The target is a restriction endonuclease type IV Mrr domain-containing protein from Francisella, possibly a single domain of it, and the starting design was a 67-residue minibinder.

Target sequence: MFNDDVTQNERKERLKILIDDLNIDTRVMGTTVDARINIIIDSLKNISKIESNILSSAGYDAFLEKINEFFNKYKSNDSFFSLIREQFEIEDIEKIDSNKLRQLSITPYDILYIVDNQDVKEIAKYFSLSNRGNIRANIIGSFNDATDKLIENYDLLANRDINALSAKGLSLSEAEIGTKFEEATRSMLEQLGLNVDEELRKEINTVKDKVDLIISTSDDDVIIGEMKTYKGGGYSSYSSIARQTKSYVKLCEQHGKNVTQVLVIAPDFTDDFIEHAELDPDINISILEAQGLYEIYQAYKSKKKSKI

Starting design: DVLEYIVSDSYYDELKELEKELQEKLPDFKIKFIRRSDAKGSSKKSRRRYYFDNFAIILLKAIIKNS

Co-folded model of the target and the binder:
């Protein structure tokens, strides 16, 4: 349970608590105190891995999905979600996701402790992770990097460059590209200080109409966002965006929210699109090129790191 | 070093005021705004220029507050 305002001494004390937990998990790795100390020192050097034991909502959902994939592939009729429901007494009608599990104060560690040690080792192998050290922490920590890896390759996501993404270690299907681009975008905007309202977005979205991004600017005011991945040539479909956003504005209004502007994020835009967006009398549309957002994010993160 | 952003002419003056506040509070964070009318016809990619409409006002205010 680490955060950014924790001092170095507080981080060391929290690691001592983890060392007590690790004594059970490190028996397989090593018989010497020096080997265990080196693993703990490496964990300290990668402080983001320790902090990821809390995981963002997106990281937690990805963690659940990927472990469920393992169970579906390599275990018989028992589903991972059935094990969770049984252990934590979650009713069949309730959805198991990061929101529900956080509401019940169930952590990713709690989830992995219902999985026996042999399955945990096999899960680590499935993810191409080391079976040394705290295997459960390594599994959880790999989902902290998931959003960072998406952000590092934001331009490749925006341009739907599956081959280049695979070369970077991101094996994404065609169907996943858009969702992962949206996830990276929401994370960057939140880190830059905007109130990315995931609870409201999930509350408003229906099967038919799914808003990609909601930013709450006041109690009643929101910005909605449309995020497009696109191969080459600049995005040109203004009438499609305008029509789609009218539906989303109505959904927000039905929930008592005033949409003050519509943000469109894409890798590029045609001059015709930009002109239509500027001249539209009915919709306040703002455009933002994906690389432009990434450059602001990188500049902000660089300045924040030098302050630390 | 300097991030260049093409913005709507109507928001340019407000963004220049935020640019001053940003430079005072975050002197190492360098952004330059260019009027859309001044950027017409020039290649934005060869100059590392990006479109960033009035949402820039909201984002910069958040960055300043989050600093």

All structures here were computed rather than measured, and each replacement was judged by how a predictive model rated the resulting interface.

The binder's third strand ran alongside a target strand, with backbone hydrogen bonds from binder Y51 to target E289 and from binder D53 to target I287. On the binder's second helix, F55 sat among target L189, L194, I215, I223, L263 and L288, with I58, L59, A62 and I63 extending the nonpolar contact. Binder L3, Y5 and F29 lay against the target helix running from G292 to K303, while R36, K44, K45 and R48 formed salt bridges with acidic target residues. This design was the initial baseline.

Y11→H, in the binder's first helix, was predicted to leave binding about the same. The tyrosine had only grazed target N284, and the histidine found no steady partner. Binder D53 and F55 lost contact with target S286 and L288, respectively, without evident cost. Position 11 appeared peripheral, and the baseline was kept.

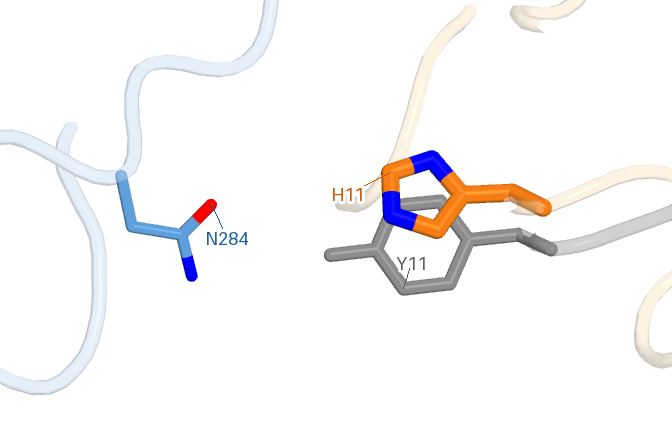
Y11→H beside target N284, with the old side chain in gray, the new one in orange and target residues in blue. The close-ups each come from a single predicted structure, whose polar contacts are dashed; the text follows the consensus of the predictions, so the two can differ.

A variant combining L3→Q in the first strand with F55→L in the second helix was predicted to bind far worse. Q3 still touched target E295 but no longer I296. Of the hydrophobic pocket that had surrounded F55, the smaller leucine reached only L263, and its backbone hydrogen bond moved from target S286 to Q261. An underfilled pocket is a plausible cause, although the polar residue at position 3 may have contributed. Neither replacement was kept.

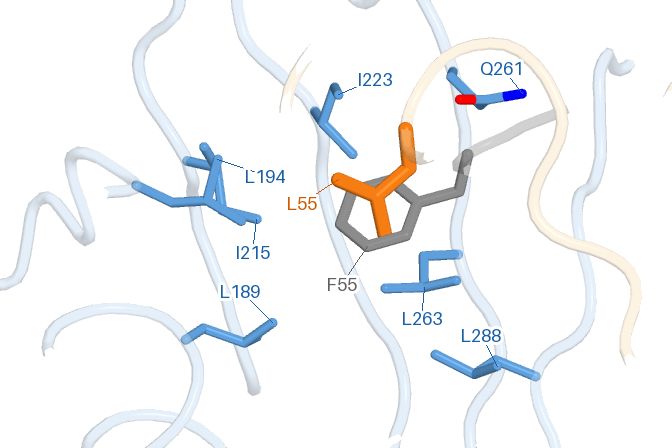
F55→L among target L189, L194, I215, I223, Q261, L263 and L288.

N66→V, near the end of the second helix, was computed to be neutral. The asparagine had hydrogen-bonded to target Y300 and the backbone of Q191, and had touched G193. Valine, whose side chain cannot form such bonds, simply rested against Y300. The polar network therefore seemed dispensable, but the baseline retained N66.

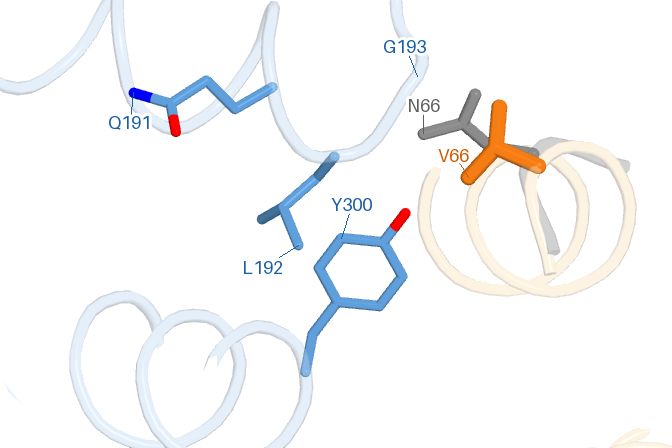
N66→V near target Q191, L192, G193 and Y300.

In the third strand, R48→G made no appreciable difference to predicted binding. It removed a salt bridge to target E295 and put no steady contact in its place. Surface ion pairs compete with water and often contribute little, which may have been the case here. The baseline stood.

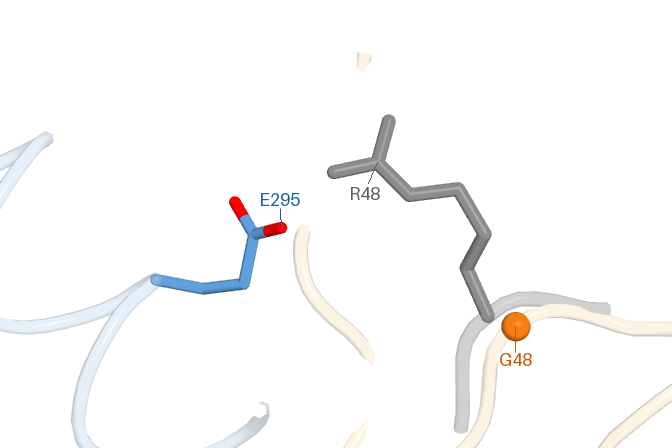
R48→G next to target E295.

Together, L3→I and N54→G were predicted to improve binding. I3 kept the contact with target E295 and lost that with I296. At the start of the second helix, N54 had only brushed target Q261, N284 and S286, whereas G54 formed a backbone hydrogen bond to S286. Binder Y50 also gained a hydrogen bond to E295, though F55 lost touch with L288 and N66 with Q191. Removing a side chain may have let the backbone settle closer to the target strand, but this variant did not separate the replacements. Both entered the baseline.

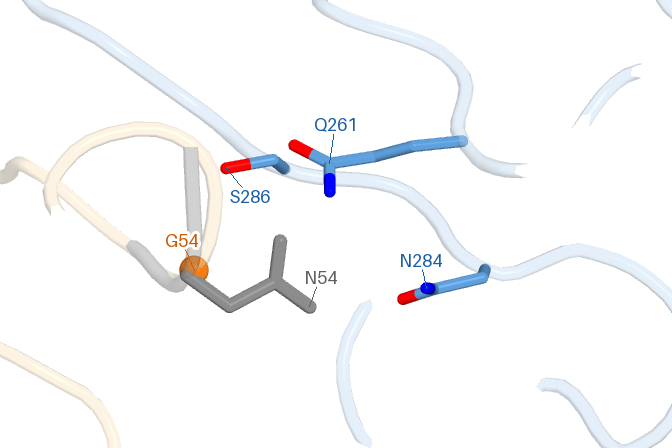
N54→G with target Q261, N284 and S286.

The combination of F29→E, R36→K, Y51→F and F55→Y was computed to be strongly unfavorable. K36 preserved the salt bridge to target E278 while leaving I274, and F51 preserved the strand pairing. E29 lost target I296 and placed a charge beside nonpolar A299. Y55 stayed in the pocket and reached L288, but lost I223 and the backbone hydrogen bonds to Q261 and S286. A hydroxyl in a hydrophobic pocket and a carboxylate against a nonpolar surface could each be costly, so the cause remained unassigned. The variant was discarded.

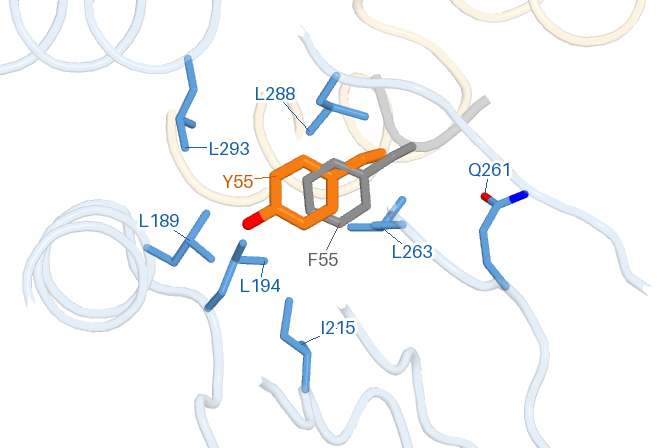
F55→Y amid target L189, L194, I215, Q261, L263, L288 and L293.

With F52→I alone, in the third strand, the design was predicted to bind better. Phenylalanine had touched target L288 and I296. Isoleucine touched only L288, and binder F55 regained its own contact with that residue. A smaller, β-branched side chain suits a strand and may have left more room for F55. I52 was carried forward.

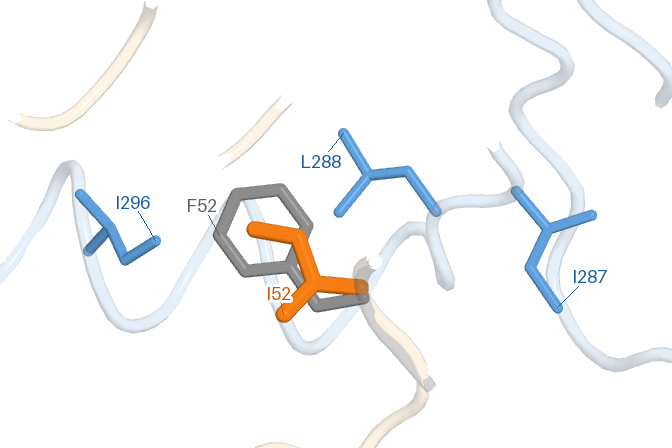
F52→I beside target I287, L288 and I296.

I63→L in the second helix was predicted neither to improve nor to impair binding. The side chain stayed against target Y300 and exchanged L192 for I296. Nearby, binder L59 traded target L192 for L293, L60 reached I296, and I58 left I223. These looked like equivalent ways of covering one nonpolar surface, and the baseline was unchanged.

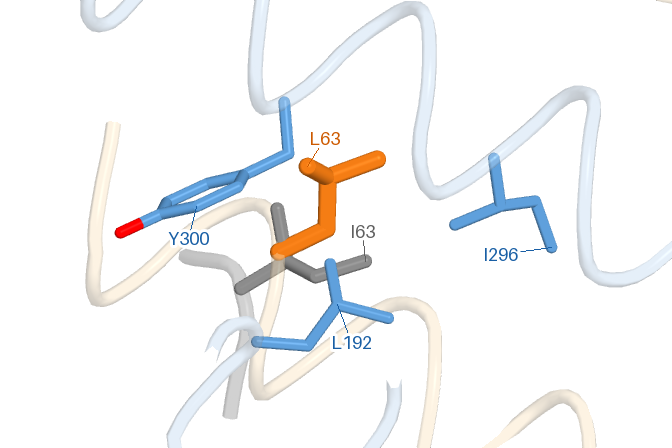
I63→L among target L192, I296 and Y300.

A variant carrying K25→R, F29→L, K45→R and I52→V was predicted to bind about as well as the baseline. Neither arginine made a steady contact, so the backbone hydrogen bond from position 25 to target K303 disappeared. L29 kept target A299 but not E295 or I296, and V52 still met L288. Binder Y5 and L59 lost I296 while I63 gained it. Smaller nonpolar residues thus seemed tolerable at 29 and 52, at least in this combination. None of the replacements was adopted.

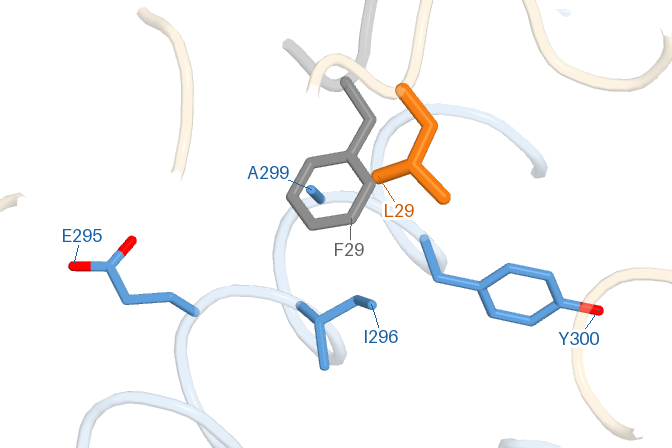
F29→L facing target E295, I296, A299 and Y300.

Pairing R49→Y in the third strand with I63→L was predicted to impair binding. Like the arginine before it, Y49 made only glancing contact with target E289. L63 touched Y300 without L192, and binder Y50 lost its hydrogen bond to E295. Because I63→L alone had been neutral on the same baseline, the loss probably arose from Y49 in this setting or from the pairing. The baseline was retained.

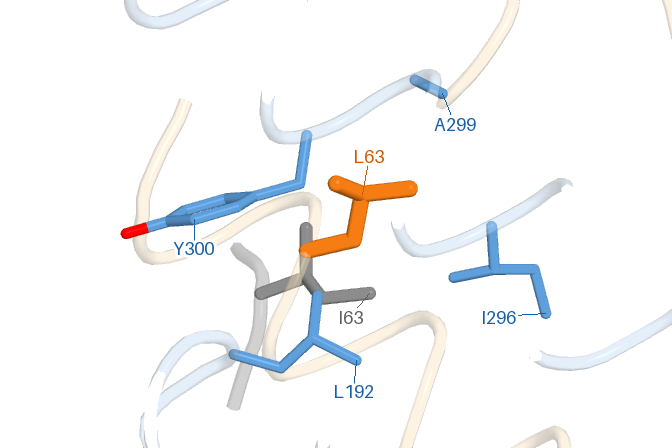
I63→L with target L192, I296, A299 and Y300.

The loop replacement R36→M left predicted binding essentially unchanged. Methionine maintained the contact with target I274 but gave up E278 and its salt bridge, while binder N66 gained hydrogen bonds to target Q191 and Y300. As at position 48, an individual ion pair appeared expendable. R36 stayed.

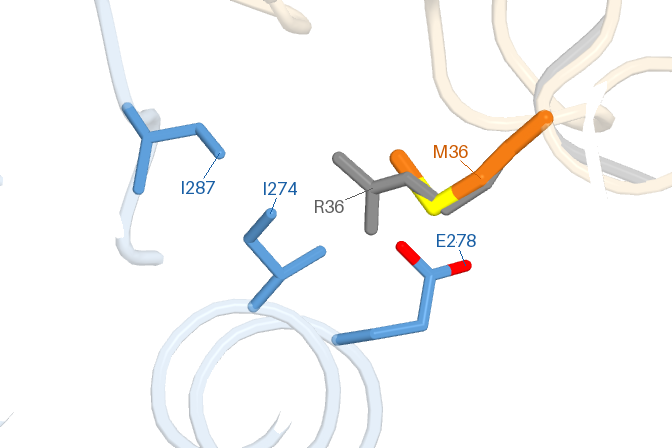
R36→M near target I274, E278 and I287.

The set R49→Y, Y51→L, D53→G and I63→L was computed to be favorable. This time Y49 lay across target E289, Q291, G292 and E295, hydrogen-bonding to E295. L51 faced L288, giving up the tyrosine's contacts with I274, I287 and E289, and G53 only skimmed I285 and S286. The backbone pairing with target E289 passed from binder position 51 to Y50, and that with I287 from position 53 to I52. The strand had apparently slipped by one residue, putting Y49 roughly where Y50 had been. L63, meanwhile, contacted target L192, I296 and Y300.

Since R49→Y with I63→L had been computed to be unfavorable, the difference lay in adding Y51→L and D53→G. These may have enabled the new register, although their separate roles were not resolved. The whole set became the baseline.

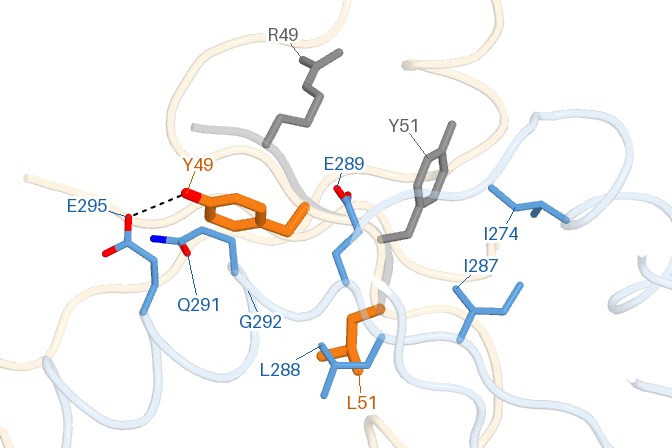
Y51→L and R49→Y along target I274, I287, L288, E289, Q291, G292 and E295.

The reversion I3→L was computed to be neutral. Both side chains touched target E295, and binder Y49 lost its hydrogen bond to that residue without apparent penalty. This suggested that the earlier gain owed more to N54→G than to L3→I, though the background had since changed. I3 remained.

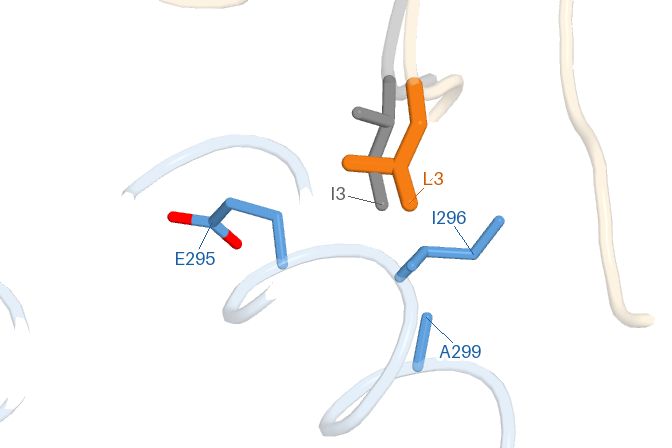
I3→L beside target E295, I296 and A299.

Y49→N together with I52→Q was predicted to impair binding severely. N49 kept a hydrogen bond to target E295 but lost the ring's broad contact from E289 to E295. Q52 still touched I287, yet lost E278 and the backbone pairing with I287. Binder R47 also lost its salt bridge to E295. Polar side chains seemed to supply neither the surface coverage nor the strand support of those they replaced, though the loss could not be divided between them. Both were rejected.

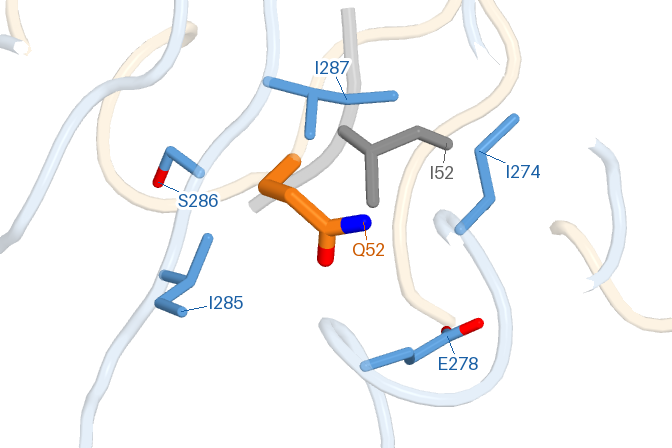
I52→Q near target I274, E278, I285, S286 and I287.

The best design overall therefore carried L3→I, R49→Y, Y51→L, F52→I, D53→G, N54→G and I63→L. It was predicted to bind far better than the starting design, with a confidently modelled interface.

Final design: DVIEYIVSDSYYDELKELEKELQEKLPDFKIKFIRRSDAKGSSKKSRRYYLIGGFAIILLKALIKNS

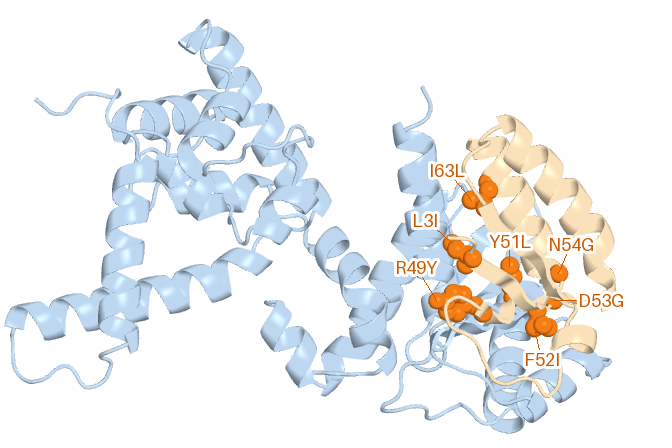
The final complex, with the target in pale blue, the binder in pale orange and the side chains that differ from the start as orange spheres.

For this target, the predictions favor a binder strand paired with target I287 and E289, followed by a helix covering the adjacent hydrophobic surface. In the final register, that meant tyrosine at binder 49 over target Q291 and G292, tyrosine at 50 against I274, leucine at 51 against L288, and isoleucine at 52 against I287. Glycines at 53 and 54 accompanied predicted gains, with G54 bonding to target S286. The predictions also favor phenylalanine at 55, beside target L194, I223 and L263, and nonpolar residues at 29 and 63 facing the helix that bears I296 and Y300. Position 11, the salt bridges from 36 and 48, and the hydrogen bonds of N66 mattered little where tested.

The replacements to avoid, all implicated only in combinations, are leucine or tyrosine at 55, glutamate at 29, glutamine at 3, and polar amides at 49 and 52. Tyrosine at 49 was favored only alongside the replacements at 51 and 53, so that strand is best designed as a unit.